Mutating an antibody Fv against a bacterial aromatic ring hydroxylase

The starting design is an antibody Fv: VH: EVKLVESGGGLVQPGGSLSLSCAASGFTFSDSFMTWVRQPPGKALEWLALIRPKENGDTTEYSASVKGRFTISRDNSQSILYLQMNALRAEDSATYYCTRFSFLTFGMDYWGQGTTLTVSS VL: DIQMTQSPASLSVSVGETVTITCRATKNISNQLAWYQQKQGRSPQLLVYAASDLADGVPSRFSGSGSGTQFSLRINSLQSEDFGNYYCQHTLIRDSTFGGGTKLEIK

Its target is a bacterial aromatic ring hydroxylase, possibly just one domain: MVKKEDVMAKLKEVIDPEIGFSIVDLGLIYNVDIQNQGKKIVVDMTLTVKGCPLQYALTNMAKQKVEELEGVEEAVINLVWDPPWNPSMISDELKKRFGYATEDGK

Folding the sequences together gives this model.
């Protein structure tokens, strides 16, 4: 049965073309709900600053990636706006990269 | 310590060209988003251009006011940011700042001291 | 395009006073707002990001608040080094815009 970790790993393959990091690393995934014994996946997802064309591209990519998982028959991507996305939601990996991009820990 | 030092400013005639450079040190330049911001004398700040990290292909963004006339670029091996400015106009007269865009804050966390461009006949 | 409107344009105050500067966006920008301080003859410095988070090294007498279209920068117990210009910015990867600025002068 598909696990939440498997879904997140697939979503990490979806890259925001404006920023260049995955939608997982950007903190755009608010919730993953595994339904119907792993056959249906519902993902609550938000956006940073993009309009409708990017919205469809990203949600379609996310849907396709999750549906690649064995045992998954359907992925539903819900766009949500509450709470509004902000930069503090980025992954610890990105926070570490940019927080440690200066000198040796000053 | 993070350090950004702009150079190349000066006096140029309308229609002329000038290239600015910004020497960066104290951080991994190729991993950073870099921007140019200008400030006309006694006026507000104006965002001009951004260049993405090397891993994102050094892709660029421009404000409408400079698109087609200005080109941001970077030399990741020497840690130098550039701004090529063509078809200069009087309204391009300003102090030009090299800045680092922080992906952690989405703000510009380090600024150079600026270099001044004057466009006049 | 999103426009950022700051008020007041200038303010004359004494050391020790508390000041509030406001910034309005023409459109909901969530908390995607930064504040910068620029002292005379100097380059700007980041004070606040994400509307309310203080940048490293910024004294706690500075605070940011707001969300959506209405934002404020508050400076408690002004110090002599706080005089200068303050700018808000809609923080975007592209097409970022700054407010018109607020000049804070010593009375």
């Amino acid at each position: 049965m598909v696990k939440k970790e498997d879904v997140m790993a697939k979503l990490k393959e979806v890259i925001d073309p404006e920023i260049g990091f995955s939608i997982v690393d950007l903190g755009l995934i608010y919730n993953v709900d595994i339904q119907n014994q792993g056959k249906k996946i519902v993902v609550d997802m938000t956006l940073t600053v993009k309009g409708c064309p990017l919205q469809y591209a990203l949600t379609n990519m996310a849907k396709q990636k999750v549906e690649e998982l064995e045992g998954v028959e359907e992925a539903v991507i819900n766009l949500v706006w509450d709470p509004p996305w902000n930069p503090s939601m980025i992954s610890d990996e990105l926070k570490k990269r940019f927080g440690y991009a200066t000198e040796d820990g000053k | 310590e993070v350090k950004l030092v702009e150079s190349g400013g000066g006096l140029v005639q309308p229609g002329g060209s000038l290239s600015l450079s910004c020497a960066a040190s104290g951080f991994t330049f190729s991993d950073s988003f870099m921007t140019w911001v200008r400030q006309p004398p006694g006026k507000a700040l104006e965002w001009l251009a951004l260049i993405r990290p090397k891993e994102n292909g050094d892709t660029t963004e421009y404000s409408a006011s400079v698109k087609g006339r200005f080109t941001i670029s970077r030399d990741n091996s020497q840690s130098i940011l550039y701004l090529q400015m063509n078809a200069l106009r009087a309204e391009d007269s300003a102090t030009y700042y090299c800045t680092r865009f922080s992906f952690l804050t989405f703000g510009m966390d380090y600024w150079g001291q600026g270099t001044t461009l004057t466009v006049s006949s | 395009d999103i426009q950022m409107t700051q008020s007041p344009a200038s303010l004359s105050v004494s050391v020790g006073e508390t000041v509030t500067i406001t910034c309005r966006a023409t459109k909901n920008i969530s908390n995607q707002l930064a504040w910068y301080q620029q002292k005379q003859g100097r380059s700007p410095q980041l004070l606040v990001y994400a509307a309310s988070d203080l940048a490293d090294g910024v004294p706690s007498r500075f605070s940011g608040s707001g969300s959506g279209t209405q934002f404020s920068l508050r400076i408690n117990s002004l110090q002599s080094e706080d005089f200068g210009n303050y700018y808000c910015q809609h923080t975007l990867i592209r097409d970022s815009t700054f407010g018109g600025g607020t000049k804070l002068e010593i009375k």

All structures, and all verdicts on binding, are computed rather than measured. Numbering is sequential along each chain, not an antibody scheme.

Heavy-chain F33 and F103 lie against a hydrophobic patch around target F21, while heavy-chain F106 rests on target W85 and P87. Heavy-chain E55 forms a salt bridge with target R97. The light chain meets target E18, T48 and V49.

1. How should a design with R to Y at heavy-chain position 52 and N to Y at light-chain position 31 rank against the start? Result: Below it in predicted binding. Heavy-chain R52, in CDR-H2, hydrogen-bonds to the backbone of target E18, and light-chain N31 grazes target W85 and N86. The double mutant cannot be placed reliably, and neither tyrosine can be blamed alone.

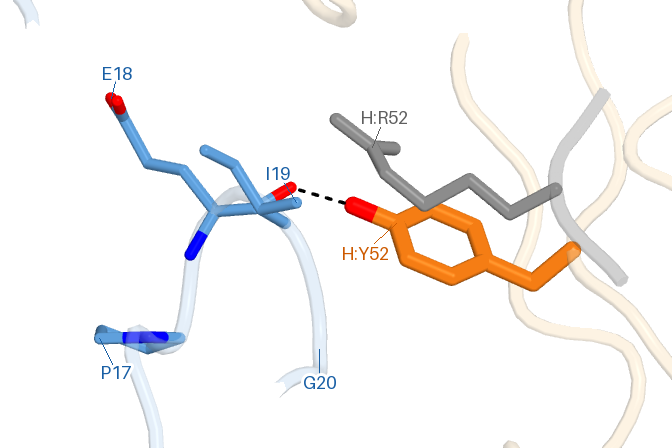
R to Y at heavy-chain position 52, with the old side chain gray, the new one orange and target P17 to G20 blue. Dashes in these pictures mark polar contacts in a single prediction; the text counts only contacts that most of the models share.

2. Would Q to R at light-chain position 32 change how the Fv binds? Result: Yes, it is predicted to bind more strongly and becomes the running best. This CDR-L1 glutamine hydrogen-bonds to the backbone of target T48. Arginine also bonds to T48, lies against target V49 and pairs with target E18, so its length and positive charge probably suit this acidic spot. The pose shifts, and light-chain R94 gives up its own salt bridge to E18.

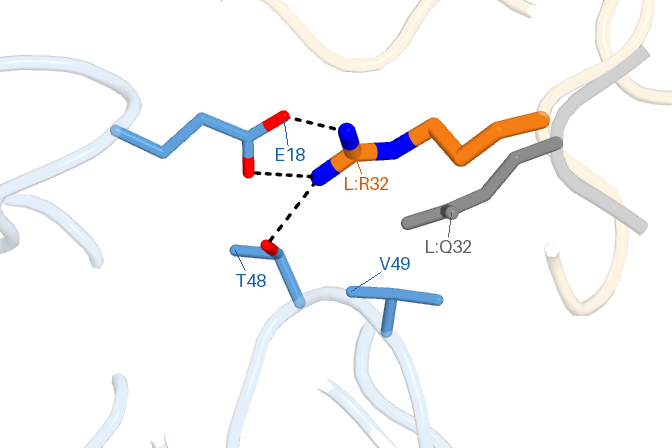
Q to R at light-chain position 32 beside target E18, T48 and V49, with the old binder laid onto the new pose.

3. Can I to L at light-chain position 93 out-bind the running best? Result: Yes, by prediction it can, and leucine is carried forward. Both CDR-L3 residues contact target E18 and I19 and make a backbone hydrogen bond to E18, so local contacts do not explain the gain. Moving the branch point may let neighbours settle differently: among other exchanges, light-chain S30 gains a hydrogen bond to the backbone of target K50.

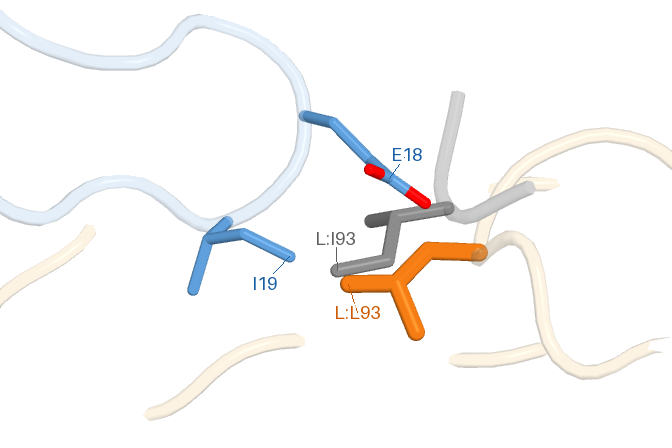
I to L at light-chain position 93 beside target E18 and I19.

4. Where should a design with I to Y at light-chain position 29 and L to H at light-chain position 93 rank? Result: Far below the running best in modelled binding. Light-chain I29 only brushes target V49, whereas light-chain L93 sits against target E18 and I19. No dependable pose emerges, and either the bulkier tyrosine or the more polar histidine could be responsible.

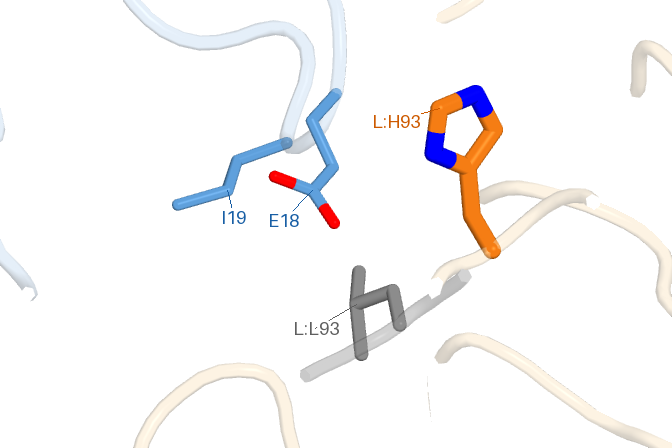
L to H at light-chain position 93 near target E18 and I19.

5. Would S to R at light-chain position 30 alter binding? Result: Yes, it is predicted to be far weaker. Serine's hydrogen bond to the backbone of target K50 gives way to arginine lying on target V49 and G51. The pose shifts, and CDR-H3 loses contacts with target L94 and K95, suggesting that a large residue here unseats the Fv.

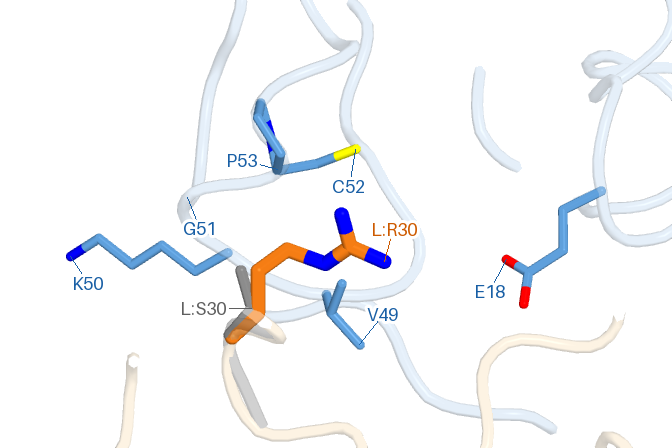
S to R at light-chain position 30 near target V49, K50 and G51, with the old binder laid onto the new pose.

6. Can D to E at heavy-chain position 31 beat the running best? Result: No, the two roughly tie in the computation, and aspartate stays. This CDR-H1 residue trades contact with target F98 for contact with target R97. The longer acid forms no salt bridge, which may be why little changes.

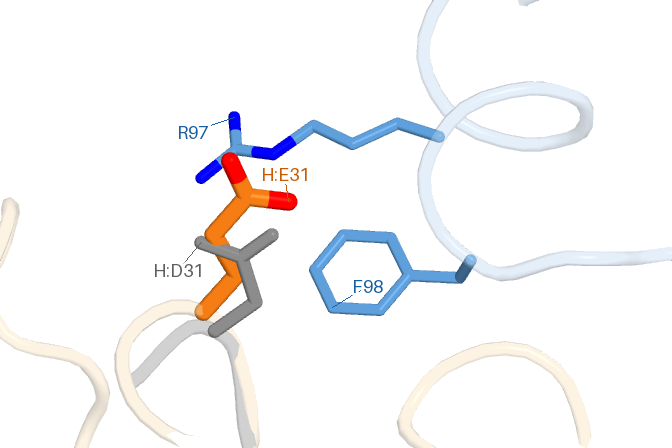
D to E at heavy-chain position 31 beside target R97 and F98.

7. How should L to F at light-chain position 93 rank against the running best? Result: Far below it in predicted binding. Phenylalanine retains leucine's contacts with target E18 and I19. However, light-chain R32 loses its hydrogen bond to target T48, and heavy-chain L104 leaves target K95. The ring may fit only at the expense of other residues.

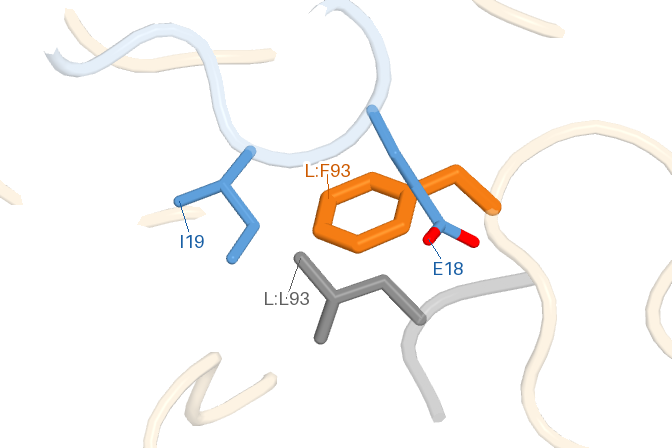
L to F at light-chain position 93 beside target E18 and I19.

8. Would R to G at light-chain position 32, with L to I at light-chain position 92, affect binding? Result: Yes, it is expected to weaken greatly. Both original residues touch target V49, and the mutant has no trustworthy pose. Glycine cannot replace arginine's bonds to target E18 and T48, a plausible cause, although the two mutations are not separated.

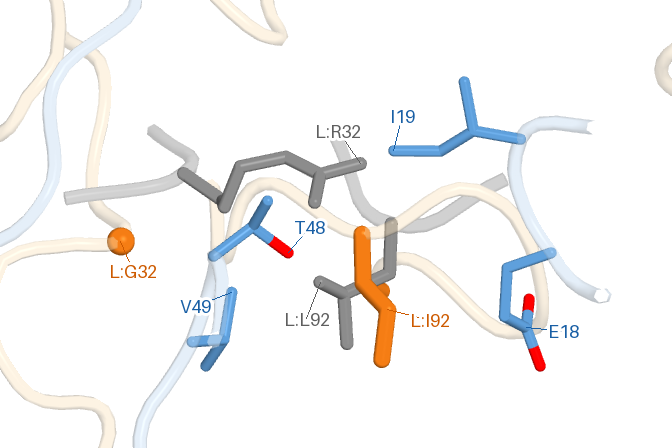
R to G at light-chain position 32 and L to I at light-chain position 92, near target E18, T48 and V49.

9. Can R to K at heavy-chain position 52 out-bind the running best? Result: No, it is predicted to fall short. Lysine keeps the charge and the hydrogen bond to the backbone of target E18, and adds one to that of target P17. The contacts do not explain the decline.

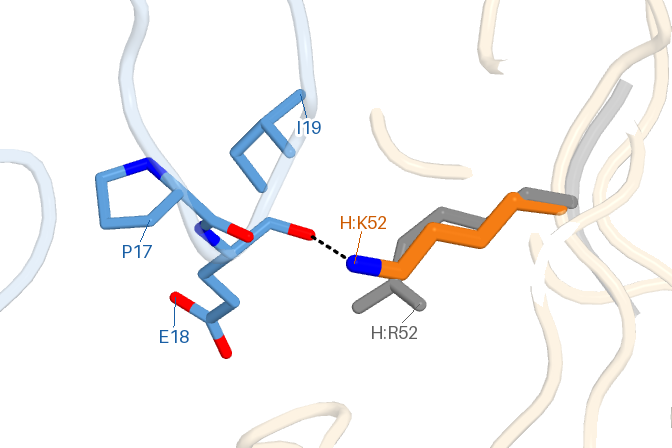
R to K at heavy-chain position 52 beside target P17, E18 and I19.

10. Where should a design with N to L at heavy-chain position 56 and S to F at light-chain position 30 rank? Result: Below the running best in computed binding. The old residues hydrogen-bond to the target backbone at G20 and K50, respectively. Leucine instead rests on target G20 and F21, and phenylalanine on target V49 and G51, while CDR-H3 loses some packing. Together, the hydrophobic contacts seem a poor exchange for those bonds.

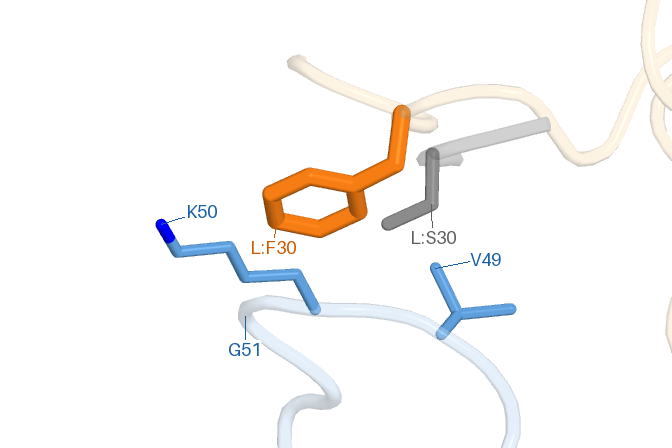
S to F at light-chain position 30 near target V49, K50 and G51, with the old binder laid onto the new pose.

11. Would D to T at heavy-chain position 31, with P to L at heavy-chain position 53, change binding? Result: Yes, modelled binding is stronger, and both mutations are kept. Threonine only skims target R97 and F98, where aspartate leans on F98. The CDR-H2 proline has no lasting contact, but leucine reaches target F21 and F98. Covering these rings plausibly helps, though removing the acid may also contribute.

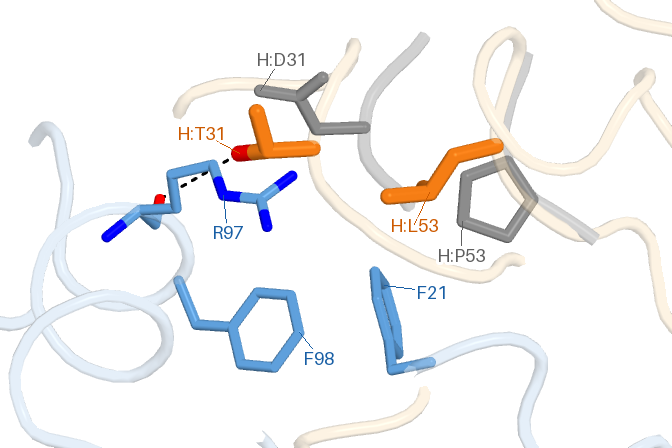
D to T at heavy-chain position 31 and P to L at heavy-chain position 53, near target F21, R97 and F98.

12. Can L to Y at light-chain position 92 surpass the running best? Result: No, its predicted binding falls far short. Leucine sits on target V49, whereas tyrosine lies against target E18. Light-chain S30 and N31 also lose hydrogen bonds to the target backbone at K50 and W85. Leucine's shape appears better matched to the small hydrophobic valine.

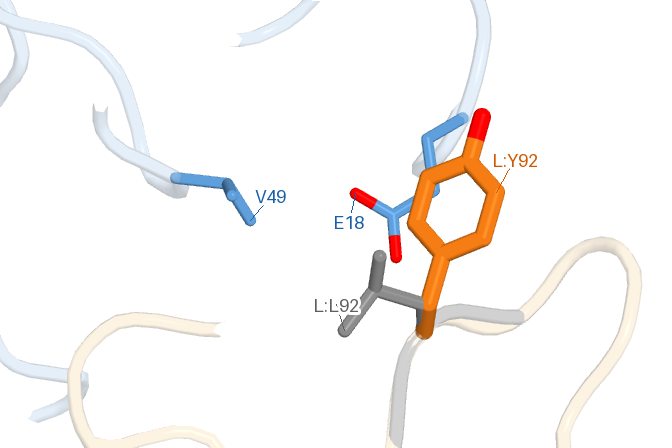
L to Y at light-chain position 92 beside target E18 and V49.

13. How should F to G at heavy-chain position 33 rank? Result: Far below the running best in expected binding. This CDR-H1 ring presses against target F21, and with glycine no convincing pose is found. Removing the ring probably leaves a hole in the hydrophobic interface and may loosen the loop.

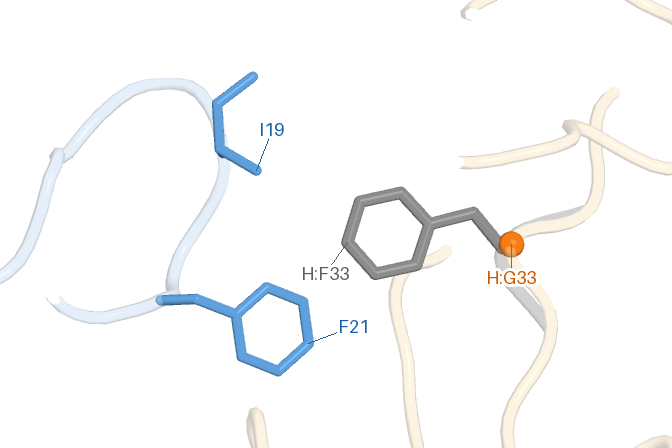
F to G at heavy-chain position 33 near target I19 and F21, with the variant laid onto the earlier pose.

14. Would F to W at heavy-chain position 27, with T to N at heavy-chain position 31, make a difference? Result: Yes, predicted binding is stronger, and both are carried forward. Phenylalanine scarcely reaches target A101, but the larger tryptophan rests on target Y100. Asparagine replaces threonine's glancing contacts by hydrogen-bonding to target R97, including its backbone, and packing against target F98. Either mutation, or both, could supply the gain.

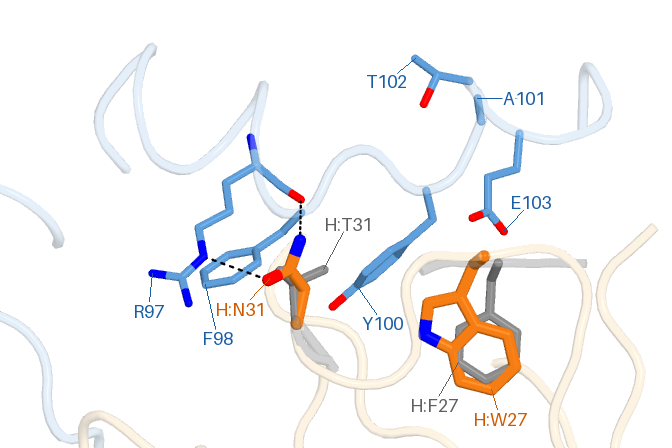
T to N at heavy-chain position 31 and F to W at heavy-chain position 27, near target R97, F98, Y100 and A101.

15. Can T to S at both heavy-chain position 28 and light-chain position 91 out-bind the running best? Result: No, it falls short in the computation. Heavy-chain T28 has no stable contact, and its replacement merely grazes target A101 and E103. Light-chain position 91 brushes target E18 either way. These faint contacts leave the loss unexplained.

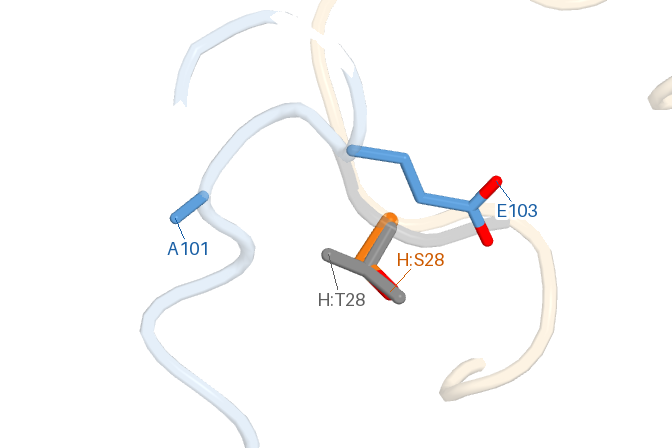
T to S at heavy-chain position 28 near target A101 and E103.

The best overall is design 14, predicted to bind far better than the start. It carries light-chain R32 and L93 and heavy-chain W27, N31 and L53.

Its sequence is: VH: EVKLVESGGGLVQPGGSLSLSCAASGWTFSNSFMTWVRQPPGKALEWLALIRLKENGDTTEYSASVKGRFTISRDNSQSILYLQMNALRAEDSATYYCTRFSFLTFGMDYWGQGTTLTVSS VL: DIQMTQSPASLSVSVGETVTITCRATKNISNRLAWYQQKQGRSPQLLVYAASDLADGVPSRFSGSGSGTQFSLRINSLQSEDFGNYYCQHTLLRDSTFGGGTKLEIK

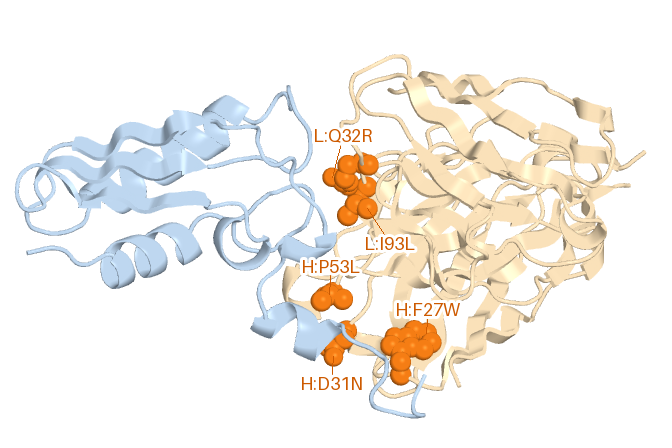
The final complex, with the target pale blue, the binder pale orange and side chains that differ from the start as orange spheres.

Against this target, the predictions favor aromatic and aliphatic cover for its I19, F21, F98 and Y100, supplied by heavy-chain F33, L53, W27 and the untested F103, L104 and F106. They favor arginine at light-chain position 32 and heavy-chain position 52 to engage target E18, with leucines at light-chain positions 92 and 93 against target V49 and I19. Small polar residues at light-chain position 30 and heavy-chain positions 31 and 56 bond to the target backbone. The preferences at heavy-chain positions 27, 31, 53 and 56 rest on paired mutations and are less certain.

The predictions discourage bulky side chains at light-chain position 30, rings at light-chain positions 92 and 93, loss of the heavy-chain F33 ring, and replacement of either arginine.